# Mutating a nanobody against Cas2

The target was the bacterial CRISPR-associated endoribonuclease Cas2: MIYFISYDVSNPKRLNKVAKTLENFGIRIQFSFFECEMEREQLEELKSALLKIINKKEDSLRIYPLCQDCAAKTTSLGNGNIFIPKTFEIL

The starting nanobody, numbered sequentially like the target, was: QVQLQESGGGLVQAGGSLRLSCAASGNISGIKIMGWYRQAPGKEREFVAGIVGDLTYYADSVKGRFTISRDNAKNTVYLQMNSLKPEDTAVYYCAAREKRSTYYYWGQGTQVTVSS

Here is the predicted structure of the unmutated complex.
Amino acid sequence: MIYFISYDVSNPKRLNKVAKTLENFGIRIQFSFFECEMEREQLEELKSALLKIINKKEDSLRIYPLCQDCAAKTTSLGNGNIFIPKTFEIL
Amino acid sequence: QVQLQESGGGLVQAGGSLRLSCAASGNISGIKIMGWYRQAPGKEREFVAGIVGDLTYYADSVKGRFTISRDNAKNTVYLQMNSLKPEDTAVYYCAAREKRSTYYYWGQGTQVTVSS
Repeated sequence: MIYFISYDVSNPKRLNKVAKTLENFGIRIQFSFFECEMEREQLEELKSALLKIINKKEDSLRIYPLCQDCAAKTTSLGNGNIFIPKTFEIL
Repeated sequence: QVQLQESGGGLVQAGGSLRLSCAASGNISGIKIMGWYRQAPGKEREFVAGIVGDLTYYADSVKGRFTISRDNAKNTVYLQMNSLKPEDTAVYYCAAREKRSTYYYWGQGTQVTVSS
């Protein structure tokens, strides 16, 4: 399963820690936006890690599940990374 | 390849403690994320505790009772389980993962049984 993870973290130290942690689990697509390919149990692990860092009163975290077929149709324009799920490699 | 070997499981009375160990061997230089999962009979495998760098994190059901730690010199991860409850009864699996990888290296599992 592909998950897009978006965060809004106001504190610079927490922001950096969130990003560094997410780099272990996925690929940064935009400044506060990551793509993570993982199973449901891995997602629970990642959620537990991020909740250890964020301040629930000030910060927000959004997780968007994306079906594999929908992810394969993603378009990247300009100076951005191309999202490449495994299904693109079959085409 | 990475091999993981769990130890320290067993039978313990409710309220008791156990310490699980997971020794990693093989080509471990790429391993960044380590942790523990558990599976009770008839249930899905669930996350218990993880460690990446200096960050430790836990499932809600074990917070305050379980502590994960790592000894880098021994390439070993530990799970200290205190205040054990019958609902903690499960096979406990060590897991290891490279950065950004979807592939888990799993141990064979160690049985933990908590009697009332």

All structures and outcomes here were computed by structure prediction, and none was measured in a laboratory.

## Step 1: I33→H and L55→Q

The calculation strongly disfavored I33→H with L55→Q. The binder's I33, in CDR1, had rested against target N24 and F25, and L55, in CDR2, against target A49, K52 and I53. The mutant could not be placed reliably. Polar side chains probably suited these largely nonpolar contacts poorly, though either mutation could have been responsible.

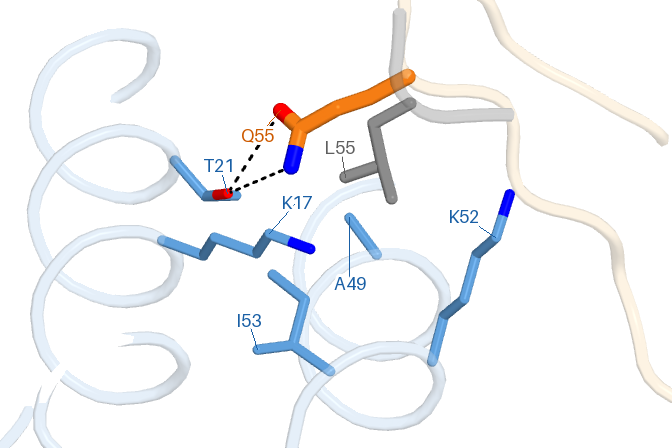
L55→Q near target A49, K52 and I53, with the old side chain gray, the new one orange and target residues blue. These views use one predicted model apiece and draw its polar contacts as dashes; the text goes by what most predictions agree on, which may be fewer bonds.

## Step 2: L55→D and T102→N

Combining L55→D with T102→N ranked far worse than the starting design. T102, in CDR3, had lain against target E37. No dependable complex emerged, but burying aspartate's charge beside target A49 and I53, where leucine had been, was a plausible cost.

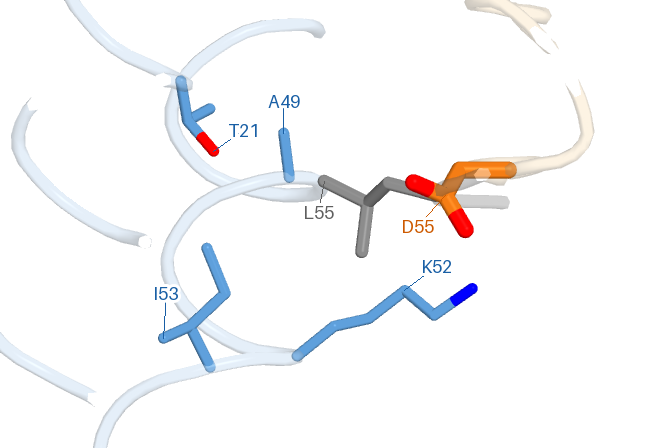
L55→D beside target T21, A49, K52 and I53.

## Step 3: Y57→T and Y58→I

The CDR2 mutations Y57→T and Y58→I were heavily disfavored. Y57 had covered target E45, S48 and A49 and hydrogen-bonded to E45, whereas Y58 only grazed S48. The mutant's placement was uncertain. Threonine lacks tyrosine's reach and broad face, making position 57 the likelier source of trouble.

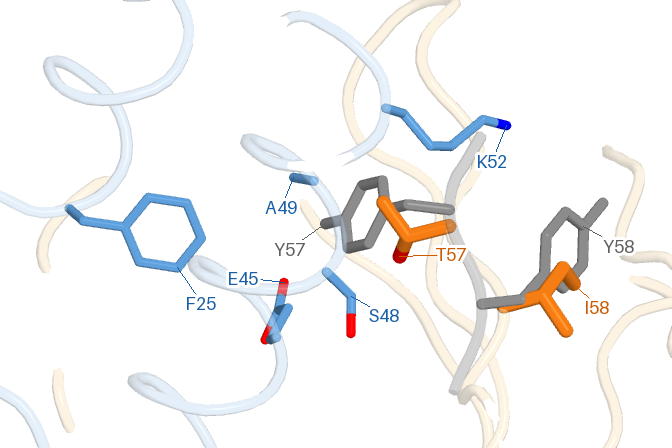
Y57→T and Y58→I with target E45, S48 and A49.

## Step 4: I33→S and R100→L

With I33→S and R100→L, the design ranked much worse. R100, in CDR3, had hydrogen-bonded to the target backbone at E23, N24 and G26 and leaned on G26 and I27. Leucine's side chain cannot form hydrogen bonds, and serine offered target F25 little nonpolar surface. Without a reliable model, these explanations could not be separated.

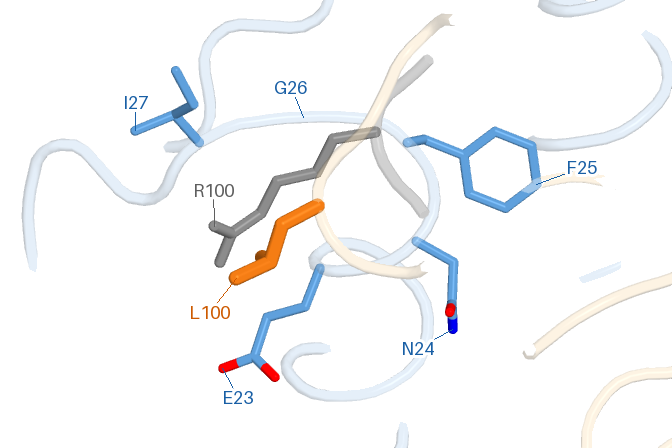
R100→L alongside target E23 through I27.

## Step 5: V52→S and Y57→Q

V52→S together with Y57→Q ranked far below the best design so far. V52, in CDR2, had sat against target N24. Glutamine could in principle hydrogen-bond to target E45 as Y57 had, but both mutations removed nonpolar surface, and the prediction found no convincing arrangement.

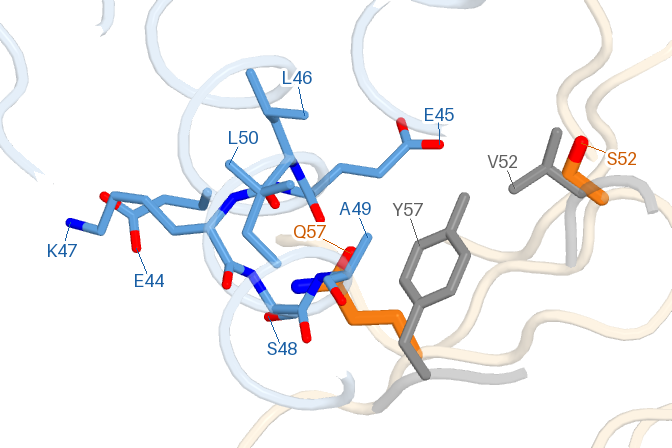
Y57→Q and V52→S laid onto the earlier design's pose, near target E45, S48 and A49.

## Step 6: D54→M and R100→Y

The pair D54→M and R100→Y was strongly disfavored. D54, in CDR2, had formed a salt bridge with target K17, which neutral methionine could not preserve. Tyrosine meanwhile replaced the arginine that had bonded to the target backbone around N24. The resulting complex was too uncertain to show which change mattered.

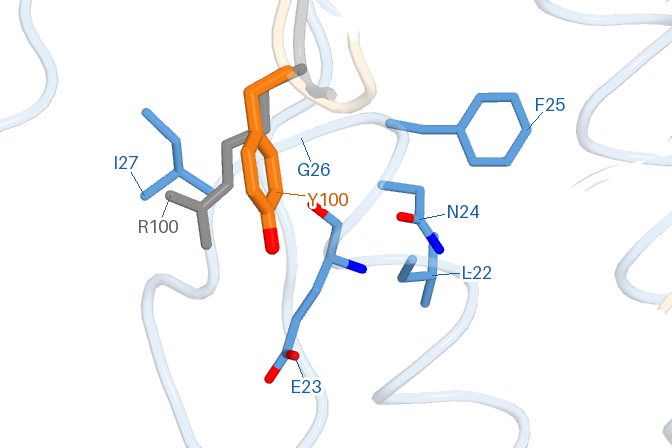
R100→Y laid onto the earlier design's pose, beside target L22 through I27.

## Step 7: D54→W and K99→L

A much worse ranking followed D54→W and K99→L. Tryptophan removed the charge facing target K17, while leucine replaced a CDR3 lysine that had lain along target E23 and N24. No trustworthy placement remained. Hydrophobic side chains may have been a poor match for these polar surroundings.

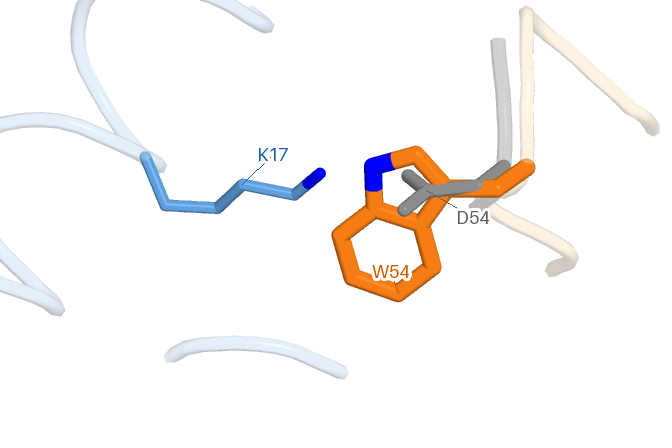
D54→W laid onto the earlier design's pose, with target K17.

## Step 8: R97→E and R100→H

The calculation heavily disfavored R97→E with R100→H. R97, in CDR3, had contacted target F25 and formed a salt bridge with target E45. Glutamate there would be expected to repel E45, and histidine at 100 lacked arginine's reach. Both ideas remained inferences, since the mutant had no well-defined position.

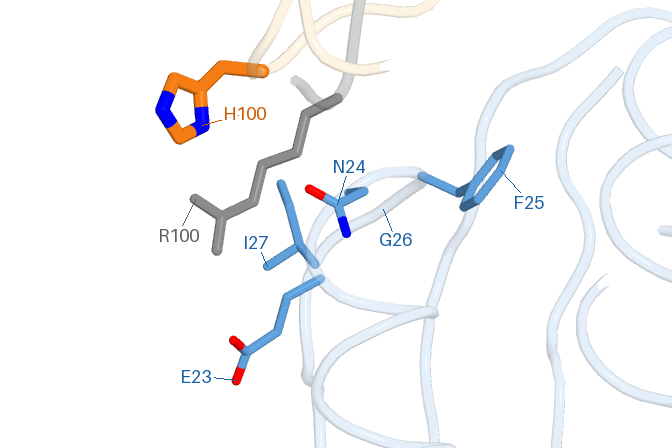
R100→H laid onto the earlier design's pose, near target E23 through I27.

## Step 9: Y57→V and Y58→F

Y57→V and Y58→F ranked worse, so the starting design stayed in place. Valine still met target S48 and A49 but no longer reached E45, and F58 brushed S48 as tyrosine had. Elsewhere, binder V52 gained contact with target F25 and E45, R97 bonded to the target's N24 backbone, and L55 lost target K52. These adjustments apparently did not make up for the smaller residue at 57.

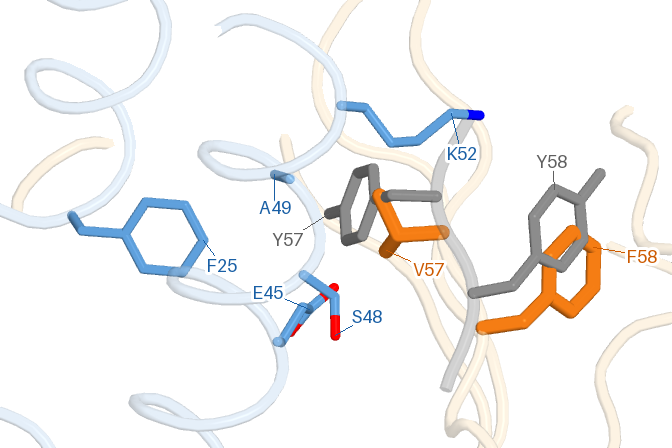
Y57→V and Y58→F near target F25, E45, S48 and A49.

## Step 10: I33→V and T102→S

The calculation favored I33→V with T102→S, and this became the best design so far. V33 kept target F25 but lost N24, while S102 stayed against target E37. Binder R97 exchanged its salt bridge with target E45 for a hydrogen bond to the F25 backbone. K99 lost contact with target N24, as did the backbone hydrogen bond from R100. These mostly lost contacts did not explain the gain.

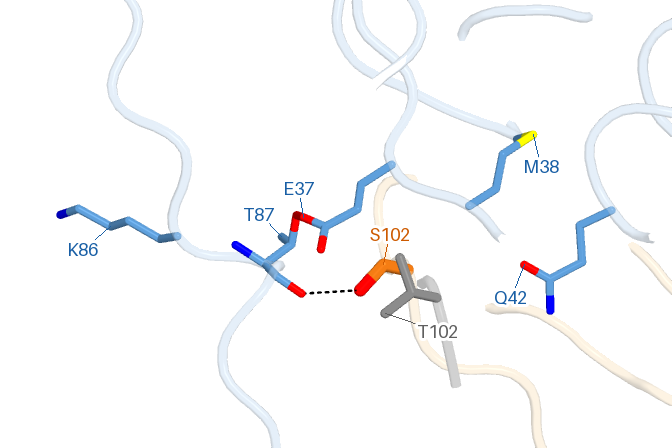
T102→S with target E37, M38 and Q42.

## Step 11: V33→I and K99→R

Applied to the new design, V33→I and K99→R ranked worse. I33 recovered target N24, R99 touched N24 and formed a salt bridge with target E23, and R100 regained its backbone bond to N24. Nothing in these changes accounted for the decline, a reminder that added contacts need not improve a prediction.

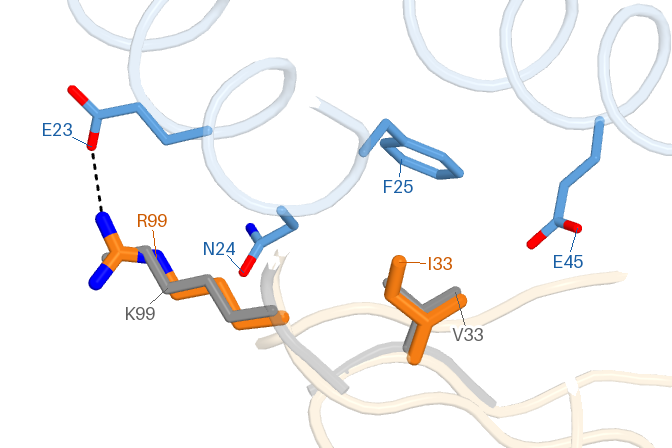
V33→I and K99→R near target E23, N24 and F25.

## Step 12: V33→Q and Y57→L

V33→Q paired with Y57→L was sharply disfavored. Glutamine put a polar group where valine had met target F25, and leucine removed the ring and hydroxyl that had engaged target E45. The complex could not be modelled with confidence, and either substitution might have contributed.

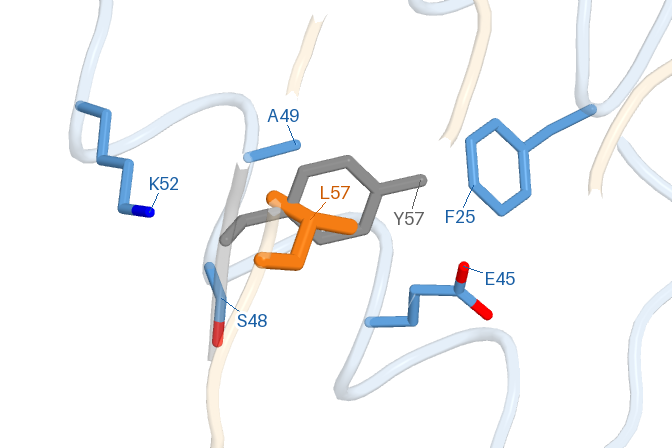
Y57→L beside target E45, S48 and A49.

## Step 13: Y58→L and R97→F

The design carrying Y58→L and R97→F ranked far worse. In the best design so far, Y58 made a backbone hydrogen bond with target S48, while R97 lay against target F25 and bonded to the N24 and F25 backbone. No reliable placement was found. Leucine retains a backbone, but phenylalanine lacks arginine's donors and charge, so position 97 seemed the likelier cause.

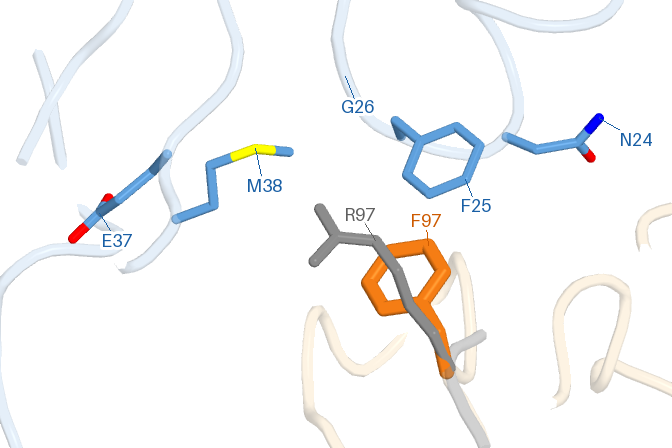
R97→F laid onto the earlier design's pose, near target N24, F25 and G26.

## Step 14: V33→N and E98→D

V33→N and E98→D were strongly disfavored by the calculation. E98, in CDR3, had only skimmed target N24, whereas V33 had rested on target F25. The mutant's position was unresolved. Every polar replacement at 33 had now fared badly, suggesting a preference for nonpolar contact, although each came with another mutation.

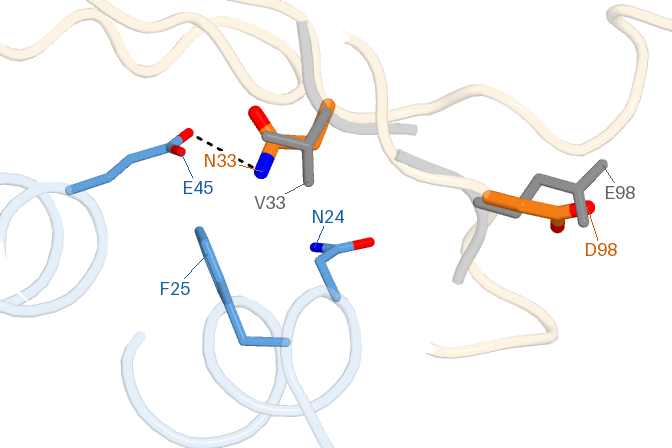
V33→N and E98→D near target N24, F25 and E45.

## Step 15: L55→S and R100→N

The ranking was much worse with L55→S and R100→N, and no credible complex was predicted. L55 had been nestled against target A49 and I53, but R100 made only glancing contact with target E23, N24 and G26 in this background. That pointed tentatively to the loss of leucine's hydrophobic bulk.

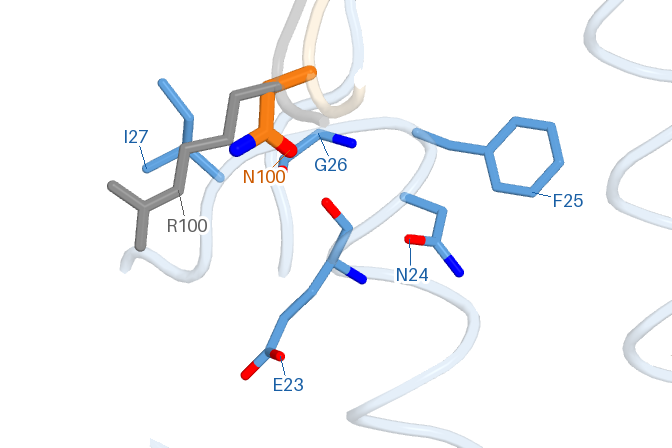
R100→N alongside target E23, N24 and G26.

## Step 16: I28→T and Y104→R

I28→T with Y104→R was disfavored. Neither residue at CDR1 position 28 touched the target consistently. In CDR3, R104 kept tyrosine's contact with target Q42 and replaced its hydrogen bond to E45 with a salt bridge. That apparently suitable chemistry left the decline unexplained, and an indirect effect of T28 remained possible.

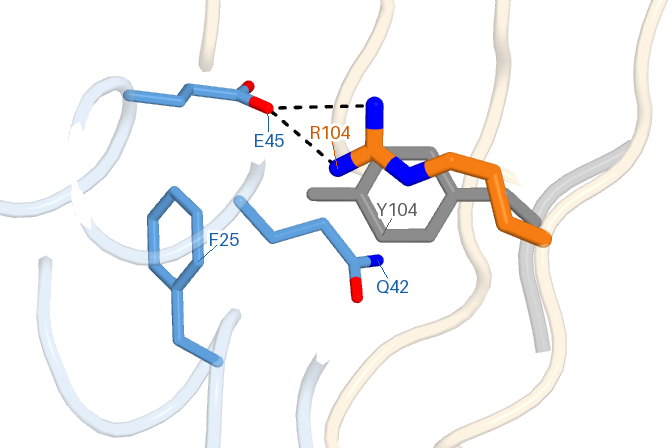
Y104→R with target F25, Q42 and E45.

## Step 17: V33→I and Y104→N

V33→I and Y104→N ranked better and were carried forward. I33 again spanned target N24 and F25, while N104 lost the hydrogen bond to target E45 and only grazed Q42. Binder R97 left target F25 to lie against Q42 and form a salt bridge with E45, and framework F47 gained contact with target E44.

The smaller residue at 104 may have made room for R97. V33→I had also appeared in the disfavored step 11, which hinted that its partner mattered, but neither mutation was tested alone.

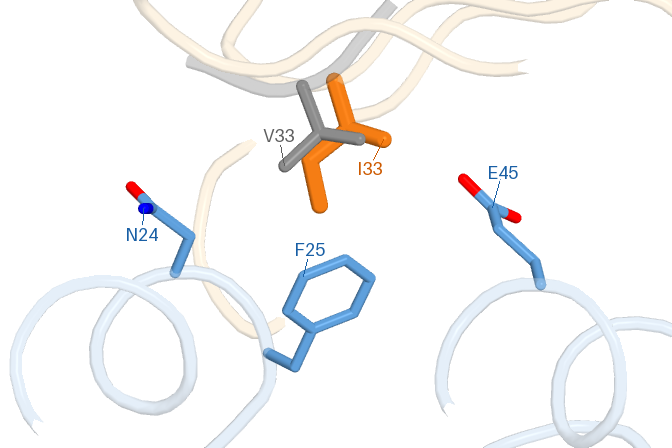
V33→I beside target N24, F25 and E45.

## Step 18: R100→Y and S102→M

Against this new best design so far, R100→Y with S102→M ranked worse. Y100 preserved the backbone bond to target N24 and the contact with G26, and added I27, while R97 regained target F25. M102 kept target E37 and a backbone bond with Q42 but lost M38. A poorer fit at 102 or the loss of charge at 100 could have been responsible.

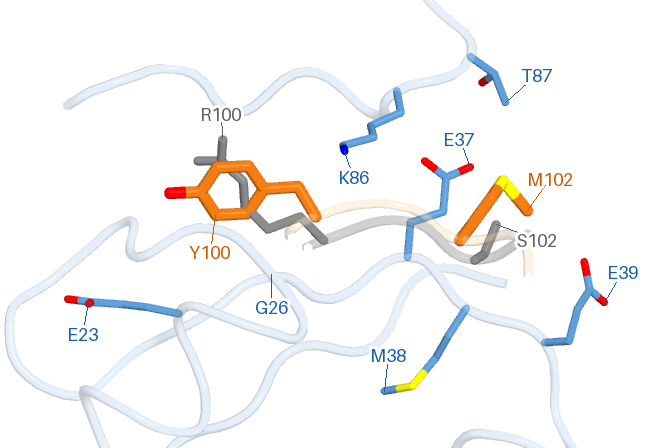
R100→Y and S102→M near target E23, G26, E37 and M38.

## Step 19: A59→P and S102→V

A59→P and S102→V left the ranking about unchanged and were not kept. In CDR2, proline brushed target S48 as alanine had. V102 retained target E37 and the backbone bond with Q42 but lost M38. Binder Y57 also lost its hydrogen bond to target E45, and framework W106 its contact with target E41, suggesting that these particular interactions were dispensable here.

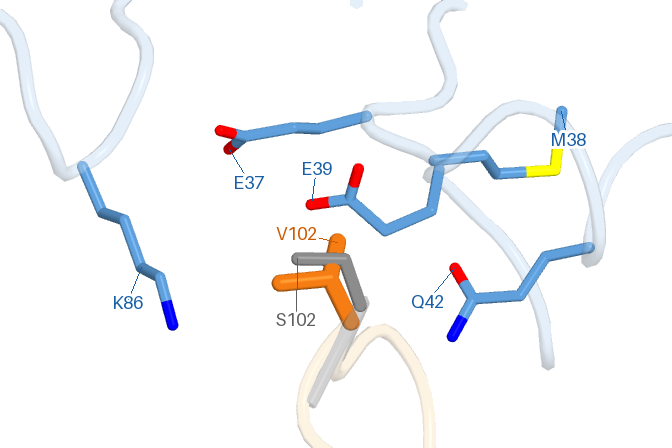
S102→V with target E37, M38 and Q42.

## What the predictions favor against Cas2

The best design overall came from step 17: QVQLQESGGGLVQAGGSLRLSCAASGNISGIKIMGWYRQAPGKEREFVAGIVGDLTYYADSVKGRFTISRDNAKNTVYLQMNSLKPEDTAVYYCAAREKRSSYNYWGQGTQVTVSS

It ranked far better than the start and had a confidently predicted interface. Because I33 had been restored, its only differences were T102→S and Y104→N.

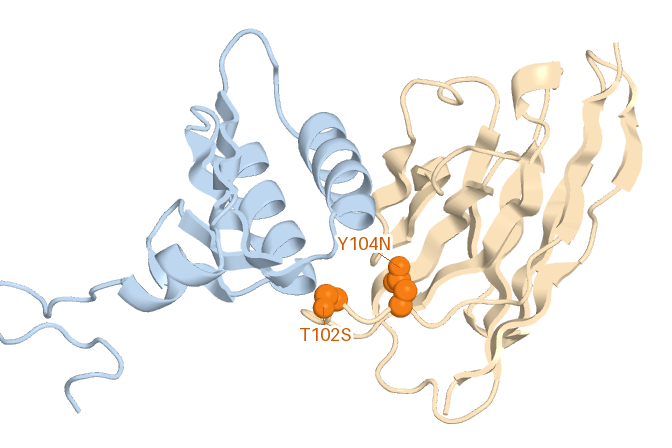
The whole final complex, with the target pale blue, the binder pale orange and side chains differing from the start as orange spheres.

The predictions favored nonpolar side chains at the hydrophobic contacts: isoleucine or valine at binder position 33 against target F25, and leucine at 55 against target A49, K52 and I53. Tyrosine was preferred at 57, covering target E45, S48 and A49, perhaps more for its broad ring than for its hydrogen bond. Beside it, T56 and Y58 made backbone bonds with target K52 and S48.

The target's acidic patch was met by binder R97, paired with E45, and framework R45, paired with E41. Framework Y37, F47 and W106 also lay against this patch, although no framework position was varied. Binder V52, K99 and R100 gathered around target N24. The best-ranked combination had modest polar residues nearby in CDR3, with serine at 102 against target E37, M38 and Q42 and asparagine at 104, though valine at 102 appeared tolerable.

The calculation disfavored designs with polar residues at 33 or 55, smaller residues at 57, replacements for R97 or R100, or hydrophobic residues at 54, as well as those with methionine at 102 or arginine at 99 or 104. Since every step changed a pair of residues, these preferences remained inferences, and any gain in binding strength was only predicted.